# Supplementary Note: Sequential mutation of a 75-residue minibinder against protein-L-isoaspartate O-methyltransferase

The target is protein-L-isoaspartate O-methyltransferase; the sequence used may be one domain of it.

Target sequence: MMVDTQIRPSDVTKFPIIAAMLDIPRENFVPSAQAQVAYMDAPISLGEGRELLEARTFAKMLDALDIRVDDEVLILGGNLGYSAAILARMAASVVMVEEDADMARDAEQALAAIEADNAVVLNQPISKGAPKAAPFDVIVIDGAVEHLPEGLVEQLREGGRIAAIFMERSLGAVRVGQIIDGHLAWRFAFNASAPIVPGFTAPTKFQL

Starting binder sequence: KSLERSFKILDFFARMFIRRGMIEAEKTGRFDKERIRRDYVKFINNFRDEIPGITEEDIESVFEKFLKEYLEENR

In silico complex, binder last:
Amino acid sequence: MMVDTQIRPSDVTKFPIIAAMLDIPRENFVPSAQAQVAYMDAPISLGEGRELLEARTFAKMLDALDIRVDDEVLILGGNLGYSAAILARMAASVVMVEEDADMARDAEQALAAIEADNAVVLNQPISKGAPKAAPFDVIVIDGAVEHLPEGLVEQLREGGRIAAIFMERSLGAVRVGQIIDGHLAWRFAFNASAPIVPGFTAPTKFQL
Amino acid sequence: KSLERSFKILDFFARMFIRRGMIEAEKTGRFDKERIRRDYVKFINNFRDEIPGITEEDIESVFEKFLKEYLEENR
Repeated sequence: MMVDTQIRPSDVTKFPIIAAMLDIPRENFVPSAQAQVAYMDAPISLGEGRELLEARTFAKMLDALDIRVDDEVLILGGNLGYSAAILARMAASVVMVEEDADMARDAEQALAAIEADNAVVLNQPISKGAPKAAPFDVIVIDGAVEHLPEGLVEQLREGGRIAAIFMERSLGAVRVGQIIDGHLAWRFAFNASAPIVPGFTAPTKFQL
Repeated sequence: KSLERSFKILDFFARMFIRRGMIEAEKTGRFDKERIRRDYVKFINNFRDEIPGITEEDIESVFEKFLKEYLEENR
């Protein structure tokens, strides 16, 4: 249903994304009160200013990142674990960082229920990434940013990719960065908006 | 943090290093188990603060567990 009505029409054609979205029970990665609306074409409130991204937005982000089966992935702010579950089906390993202790615990339980042995949840500040487990081939920010904290780009391998929804006031754009010969190069992917992930708000002095 | 959680994290990284070796072997024809073991041990020792309660013996036995699983699957 979701794949046929939301994902395929959004020009997402890569089979690993399609297969993962068909396999993973999205309703198990939202609050129980939201389970009956888990497949609606809309973001899902998770409380405390957090949202599960629209399935089409997330699928298009994954498509733009060119995820490979050998990739080692870092997810920043994976909430209740849906993005980690999807990426665990697509990549070699997933490290998910979530700072809300209740969300991290619930994500661990949901990931265990789908036997995602190649995913782990670290309960620590999202904005710090996972420097002790770095480097990674891919960094996915599961939400929006105004500013990328220092130190995250250093956690990418050569050729590594990072995606986030960049907000300028109310306007959002997904950009994908890649390390090319030691330098981070950015490209626009598509328009989308989302709440800012904790720790990714621009400092006041950078807001004009 | 419970010891159970520390072992989940240890299991994850042991599996990750074995998988790296498997991927390398598919490309080179050789699974270099001694180098992969050394890389894993070095990595885990850098990660010790995040997995309290894990001993040197635990680090080694978890790696050997997943190494054995790989060897059984590929004999």

Structures and changes in binding alike were computed, not measured.

## 1. Arg5→Ala + Glu50→His

The first candidate carried Arg5→Ala in helix 1 and Glu50→His in helix 2, and its predicted affinity fell relative to the starting design, which remained the best design so far. Arg5 had formed a salt bridge with target Glu108 and a hydrogen bond to the backbone of target Val121; Ala5 made no steady contact. Glu50 had paired with target Lys132, whereas His50 turned to target Gln124, touching it and hydrogen bonding. The loss of two salt bridges probably contributed, though the two mutations were not separated.

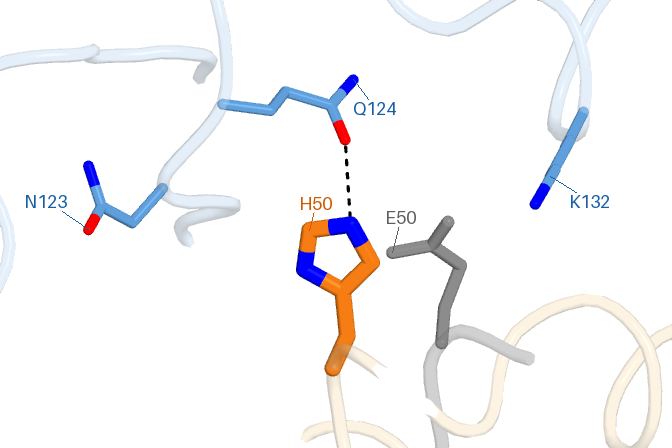
Close-up of Glu50→His with target Asn123, Gln124 and Lys132; the old side chain is gray, the new one orange and the target's residues blue. Here and below, any dashes link polar atoms that lie close in one sampled model; some don't hold up in repeat predictions, and the text doesn't count them.

## 2. Arg5→Ala + Ser6→Gln + Phe12→Val + Met22→Tyr

With these four helix 1 mutations, predicted affinity rose, and the candidate became the best design so far. Phe12 had spread over target Ser93, Val94, Val95, Asn118, Ala119 and Val120; the smaller Val12 kept only Asn118 and Val120. Positions 6 and 22 had no steady target contact before or after. The binder also shifted on the target, and Lys1 took over the salt bridge with Glu108 and the hydrogen bond to the Val121 backbone that Arg5 had made. That substitution of one positive residue for another may explain why losing Arg5 was tolerated here, but no single mutation can be credited.

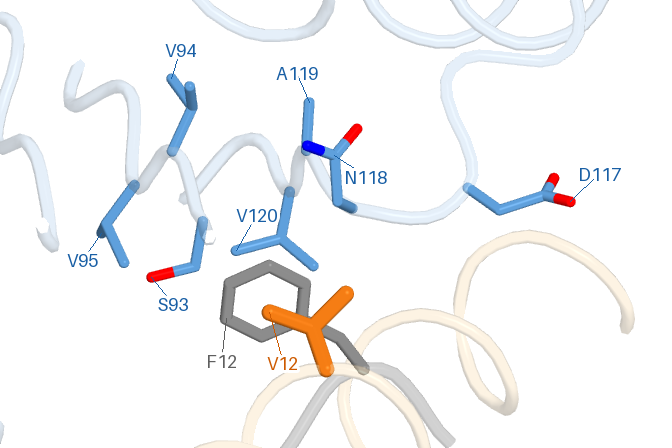
Close-up of Phe12→Val with target Ser93, Val94, Val95, Asp117, Asn118, Ala119 and Val120.

## 3. Arg20→Leu + Phe43→Tyr

Replacing Arg20 in helix 1 with Leu and Phe43 in helix 2 with Tyr made predicted affinity fall sharply, so the candidate was not carried forward. Arg20 had formed a salt bridge with target Glu72 and hydrogen bonds to the backbone of target Ala133 and Pro135, despite lying near the like-charged Arg157. Phe43 had rested against target Lys132 and Ala133. The new complex could not be modelled with confidence, so its contacts are unknown. Leucine can neither pair with Glu72 nor hydrogen bond through its side chain, a likely part of the loss.

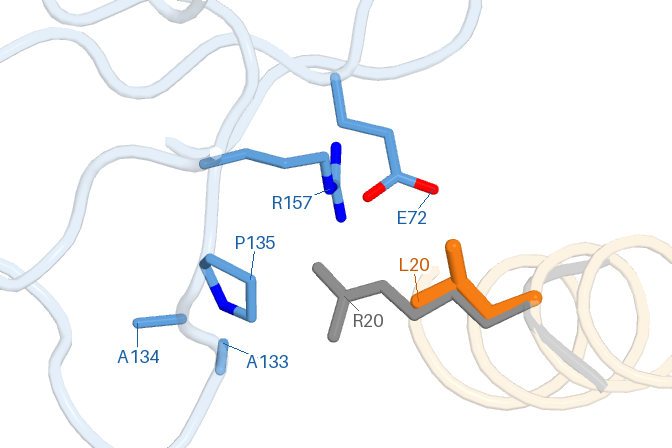
Close-up of Arg20→Leu, laid onto the earlier design's pose, with target Glu72, Ala133, Ala134, Pro135 and Arg157.

## 4. Asn46→Asp + Phe47→Met

This pair of neighboring helix 2 mutations was followed by a rise in predicted affinity, and both were kept in the new best design so far. Asn46 had only touched target Lys132; Asp46 formed a salt bridge with it. Phe47 gave up its contact with target Leu122, and Met47 made no steady contact in its place. Phe13 also left Leu122, while Ala5 settled against Glu108. An acid facing a lysine is a plausible source of the gain, although the two mutations were tested only together.

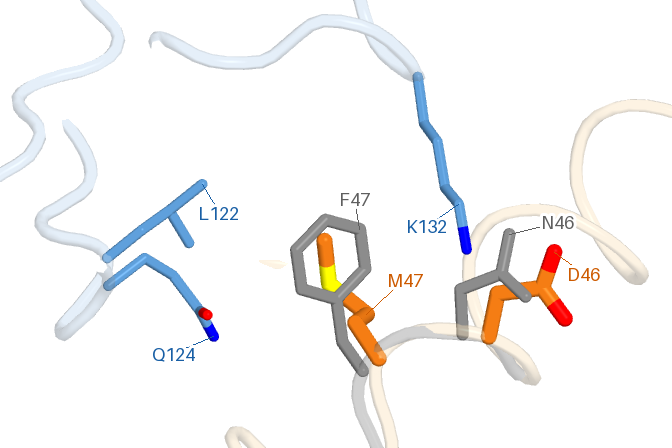
Close-up of Asn46→Asp and Phe47→Met with target Leu122, Gln124 and Lys132.

## 5. Phe13→Val + Arg19→Leu + Asp46→Phe + Glu50→Arg

Predicted affinity dropped by a large margin when these four mutations were combined, and the best design so far stood. Phe13, in helix 1, had covered target Val95, Val120 and Ala133. Arg19, also in helix 1, had paired with target Asp70 and Glu72 and hydrogen bonded to the Asp70 backbone. In helix 2, Asp46 held Lys132, while Glu50 touched Leu122 and hydrogen bonded to Gln124 and the Asn123 backbone. No reliable pose emerged for the variant. Removing the charged partners of Asp70, Glu72 and Lys132 probably hurt, but the shares are unknown.

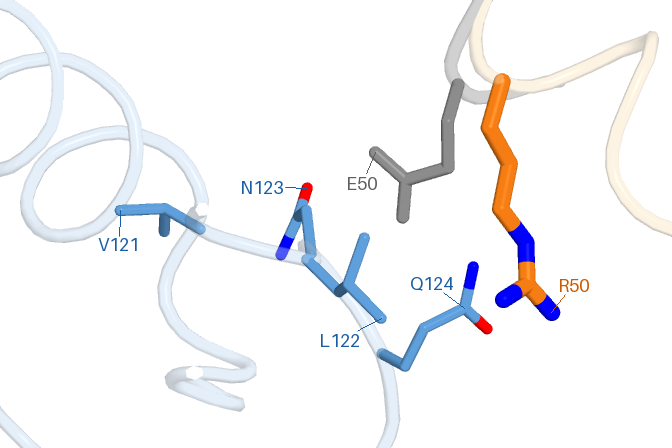
Close-up of Glu50→Arg, laid onto the earlier design's pose, with target Val121, Leu122, Asn123 and Gln124.

## 6. Phe13→Tyr + Arg20→Leu

For this helix 1 pair, predicted affinity again fell far below that of the best design so far, which was retained. Phe13 had been in contact with target Val95, Val120 and Ala133, and Arg20 with Glu72 and the backbone of Ala133 and Pro135. The model gave no dependable placement for either new side chain. Loss of Arg20's charge is a reasonable suspect, while the added hydroxyl of Tyr13 among largely nonpolar neighbors cannot be excluded.

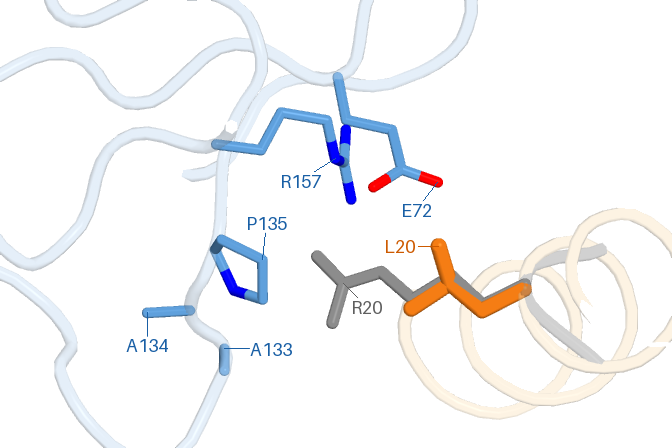
Close-up of Arg20→Leu, laid onto the earlier design's pose, with target Glu72, Ala133, Ala134, Pro135 and Arg157.

## 7. Lys1→Arg + Arg15→Asn + Arg20→Tyr + Phe43→Pro

The next candidate changed Lys1 in the N-terminal loop, Arg15 and Arg20 in helix 1, and Phe43 in helix 2; its predicted affinity was much lower, and it was set aside. Lys1 had hydrogen bonded to the Val121 backbone, Arg20 had paired with Glu72, and Phe43 had lain against Lys132 and Ala133. Arg15 had no steady contact to lose. The variant's pose was too uncertain to read. Proline tends to disrupt helices, so Pro43 may have disturbed helix 2, on top of the lost charge at position 20.

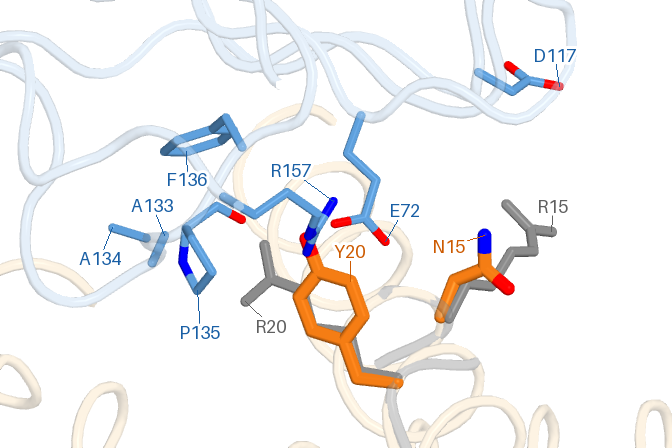
Close-up of Arg20→Tyr and Arg15→Asn, laid onto the earlier design's pose, with target Glu72, Asp117, Ala133, Ala134, Pro135, Phe136 and Arg157.

## 8. Arg20→His + Glu50→His

With histidine at both positions, predicted affinity was essentially unchanged, and the best design so far stayed in place. His20 gave up the salt bridge with Glu72 but hydrogen bonded to Glu72, Arg157 and the Pro135 backbone, and also touched Pro135. His50 lost all of Glu50's steady contacts. Elsewhere, Phe13 gained Leu122 and Met16 gained Val95 and Phe136, while Lys1, Ala5 and Arg19 each lost a contact. The polar contacts of His20 may have offset the missing salt bridge.

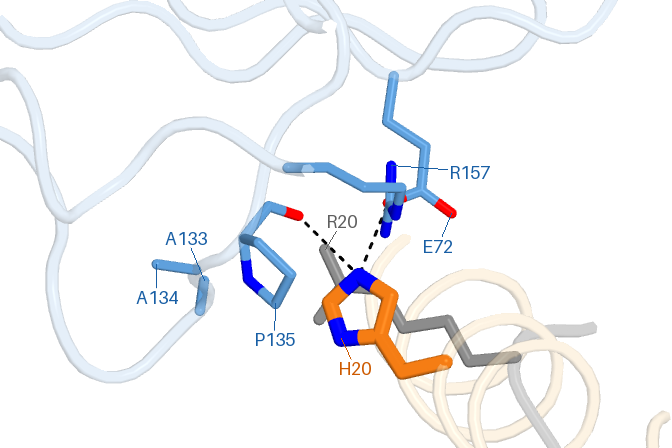
Close-up of Arg20→His with target Glu72, Ala133, Ala134, Pro135 and Arg157.

## 9. Arg20→His + Asn74→His

Here Arg20→His was joined by Asn74→His in helix 3, and predicted affinity stayed level; the mutations were not adopted. His20 made the same contacts with Glu72, Arg157 and Pro135 as in the preceding candidate. Position 74 was away from the target before and after. Arg19 lost its salt bridge with Asp70, and Glu50 lost Leu122 and the Asn123 backbone, against new contacts from Lys8, Phe13 and Met16. Gains and losses may simply have balanced.

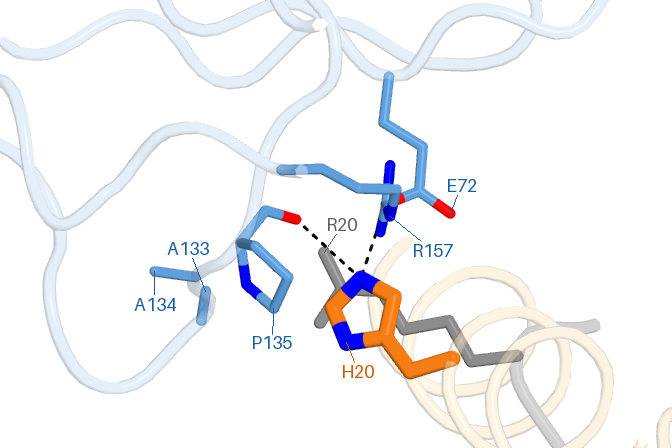
Close-up of Arg20→His, from the candidate with Asn74→His, showing target Glu72, Ala133, Ala134, Pro135 and Arg157.

## 10. Lys1→Leu + Lys8→Met + Met47→Phe + Asp49→Ala

Predicted affinity fell heavily with this set, and none of it was carried forward. Lys8, in helix 1, had formed a salt bridge with Glu108 and hydrogen bonds to the backbone of Ala116 and Ala119; Met8 kept only its contact with Asp117. Leu1 lost the hydrogen bond to the Val121 backbone. In helix 2, Phe47 regained Leu122, and Ala49 lost a marginal contact with Gln124. Replacing two lysines near an acidic target residue with uncharged side chains is the likeliest reason, though not an isolated one.

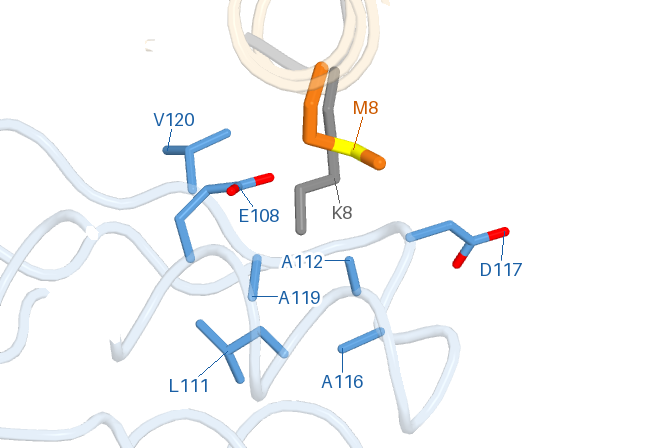
Close-up of Lys8→Met with target Glu108, Leu111, Ala112, Ala116, Asp117, Ala119 and Val120.

## 11. Arg20→His + Arg30→Val

Pairing Arg20→His with Arg30→Val, in a loop, left predicted affinity about where it was, so the best design so far did not change. His20 again exchanged the Glu72 salt bridge for hydrogen bonds to Glu72, Arg157 and the Pro135 backbone. Neither Arg30 nor Val30 had steady target contact, which fits the small effect.

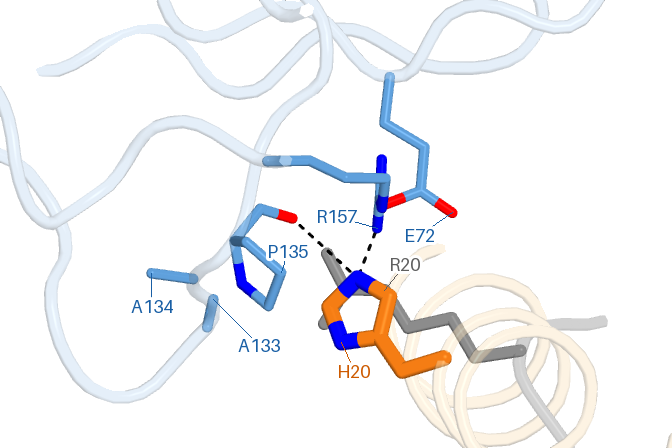
Close-up of Arg20→His, from the candidate with Arg30→Val, showing target Glu72, Ala133, Ala134, Pro135 and Arg157.

## 12. Ile9→Gln + Arg19→Ile + Arg20→Met + Glu50→Asp

These mutations, three in helix 1 and Glu50→Asp in helix 2, brought a large fall in predicted affinity and were rejected. Ile9 had been in contact with Val120, Arg19 with Asp70 and Glu72, Arg20 with Glu72, and Glu50 with Leu122, Asn123 and Gln124. What replaced those contacts is unclear, because the complex was not confidently modelled. Removing two neighboring arginines from beside acidic target residues probably mattered most, but the set does not prove it.

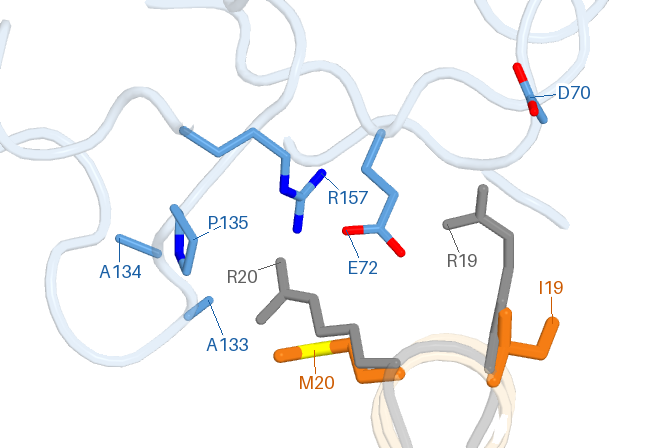
Close-up of Arg20→Met and Arg19→Ile, laid onto the earlier design's pose, with target Asp70, Glu72, Ala133, Ala134, Pro135 and Arg157.

## 13. Arg15→Lys + Glu50→His

Swapping Arg15 for Lys and Glu50 for His produced no clear change in predicted affinity, and the best design so far was kept. Position 15 lacked steady contact either way. His50 still touched Leu122, gained contact with Asn123 and kept a hydrogen bond to Gln124, losing the one to the Asn123 backbone. Ala5 left Glu108 and Asp46 lost its salt bridge with Lys132. Histidine's ability to hydrogen bond may be enough at position 50.

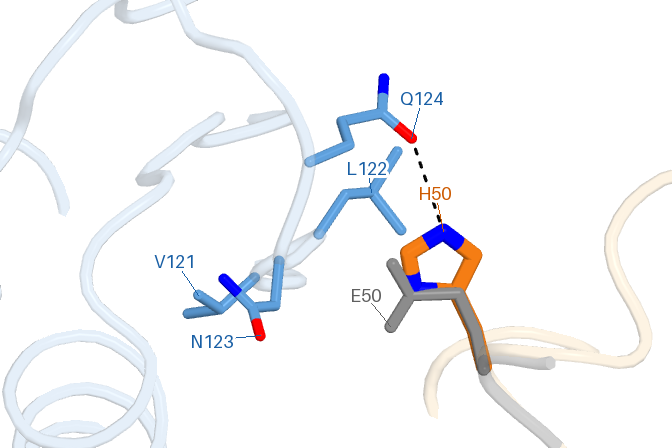
Close-up of Glu50→His with target Val121, Leu122, Asn123 and Gln124.

## 14. Lys1→Leu + Phe43→Tyr + Asp49→Glu + Glu50→Ala

Predicted affinity fell with this group, and the previous design was retained. Leu1 lost the hydrogen bond to the Val121 backbone and made only marginal contact with Glu108. Ala50 lost every steady contact Glu50 had made. Tyr43 stayed against Lys132 and Ala133, just as Phe43 had, and position 49 had little contact to lose. The missing polar contacts at positions 1 and 50 are the more likely causes.

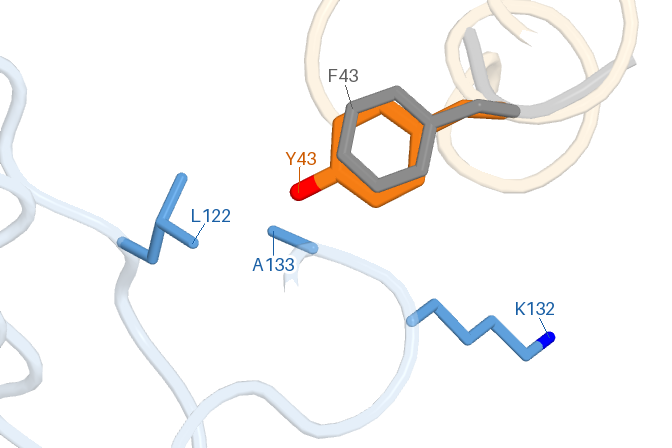
Close-up of Phe43→Tyr with target Leu122, Lys132 and Ala133.

## 15. Ile23→Glu + Asn74→His

Ile23→Glu, in helix 1, and Asn74→His, in helix 3, left predicted affinity roughly constant, and neither was adopted. Ile23 had no steady contact, whereas Glu23 formed a salt bridge with target Arg157. Position 74 remained clear of the target. The contacts do not explain why a new salt bridge brought no visible gain.

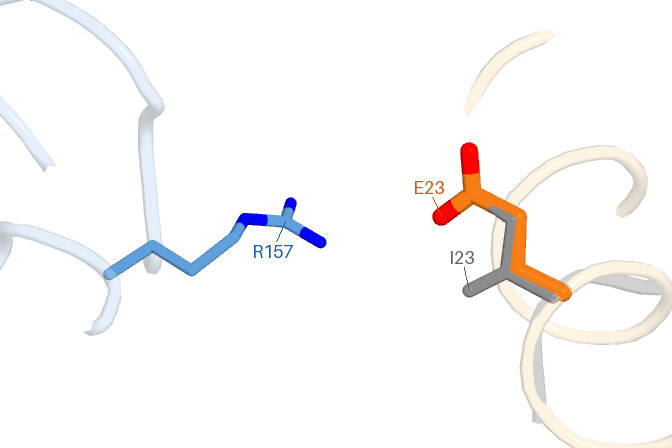
Close-up of Ile23→Glu with target Arg157.

## 16. Arg20→His + Ser61→Ala

Combined with Ser61→Ala in helix 3, Arg20→His once more gave a predicted affinity close to that of the best design so far, which stood. His20 repeated its contacts with Glu72, Arg157 and Pro135, and position 61 did not engage the target before or after. Lys1, Ala5 and Arg19 lost contacts while Phe13 and Met16 gained some, a mixed picture consistent with little net change.

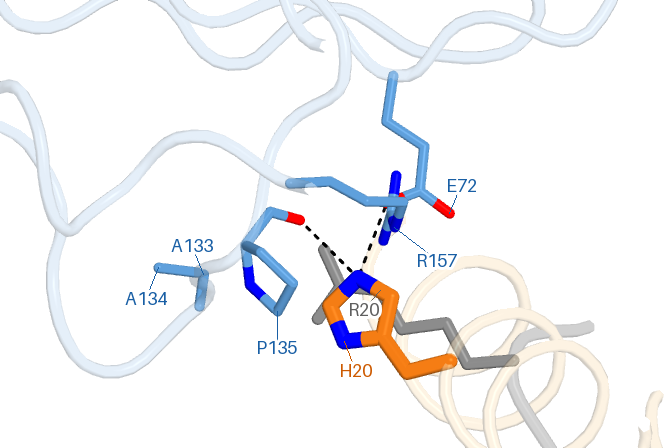
Close-up of Arg20→His, from the candidate with Ser61→Ala, showing target Glu72, Ala133, Ala134, Pro135 and Arg157.

## 17. Ala5→Asp + Phe43→Ile

This pair caused a steep fall in predicted affinity and was discarded. Ala5 had rested against Glu108; Asp5 moved off to a marginal contact with Ala112. Ile43 kept Lys132 but lost Ala133, and Lys1 lost its hydrogen bond to the Val121 backbone. Repulsion between Asp5 and the like-charged Glu108 is one probable cause, with the loss of the aromatic ring at position 43 another candidate.

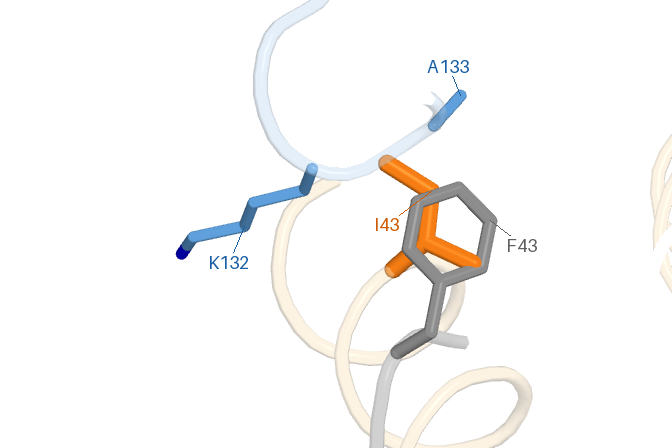
Close-up of Phe43→Ile with target Lys132 and Ala133.

## 18. Glu4→Ala + Arg19→Lys + Phe43→Tyr + Glu56→Gln

Despite four mutations, predicted affinity held steady, and the best design so far was left as it was. Lys19 kept the salt bridge with Glu72 and the hydrogen bond to the Asp70 backbone, losing only the salt bridge with Asp70. Tyr43 kept Lys132 and Ala133. Positions 4, in helix 1, and 56, in helix 3, had no steady contact at any point. Conserving the positive charge at 19 and the aromatic ring at 43 probably accounts for the tolerance.

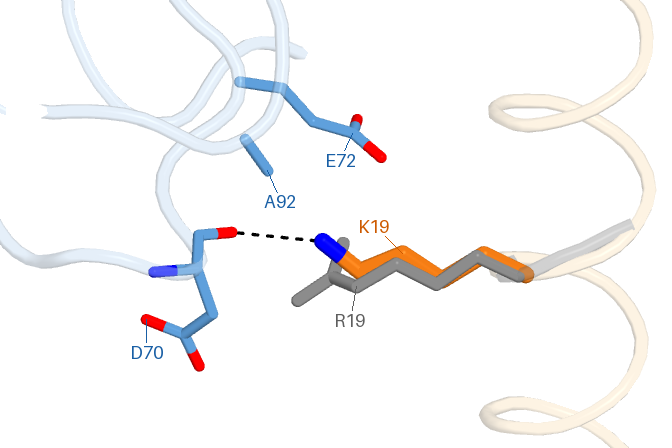
Close-up of Arg19→Lys with target Asp70, Glu72 and Ala92.

## Overall best design

The overall best was the design reached with Asn46→Asp + Phe47→Met, which also carries Arg5→Ala, Ser6→Gln, Phe12→Val and Met22→Tyr. Its predicted affinity was far above that of the starting design, and its interface was modelled with confidence.

Final binder sequence: KSLEAQFKILDVFARMFIRRGYIEAEKTGRFDKERIRRDYVKFINDMRDEIPGITEEDIESVFEKFLKEYLEENR

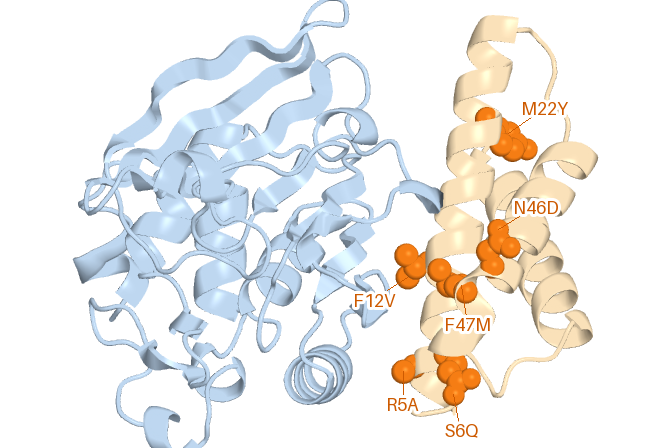
The whole final complex, with the target pale blue, the binder pale orange and the side chains that differ from the start shown as orange spheres.

## What this target wants from a binder

The predictions favor a positively charged helix 1 facing the target's acidic residues. Position 19 should carry Arg or Lys, near Asp70 and Glu72; Leu and Ile appeared only in candidates that fell sharply. Position 20 suits Arg, or His, which held level in every combination tried; Leu, Met and Tyr all accompanied large losses. Lysines at positions 1 and 8 serve Glu108 and nearby backbone, and uncharged replacements are best avoided, although they were never tested alone. An acid at position 5, beside Glu108, also looks unwise.

Between these charges, the predictions favor nonpolar side chains: Ile9 and Val12 against Val120, and Phe13 against Val95, Val120 and Ala133. Changes at 9 and 13 came only in failing groups, so their individual weight remains uncertain.

In helix 2, position 43 favors an aromatic residue against Lys132 and Ala133. Tyr was tolerated in one combination, while Ile and Pro appeared in poor ones. Asp46 suits Lys132, and Phe there is a doubtful choice. At position 50, Glu is a sound default; His was tolerated in the improved design, while Ala, Arg and Asp came only with losses. Positions without target contact, such as 30, 61 and 74, offered no visible gain in the changes tried.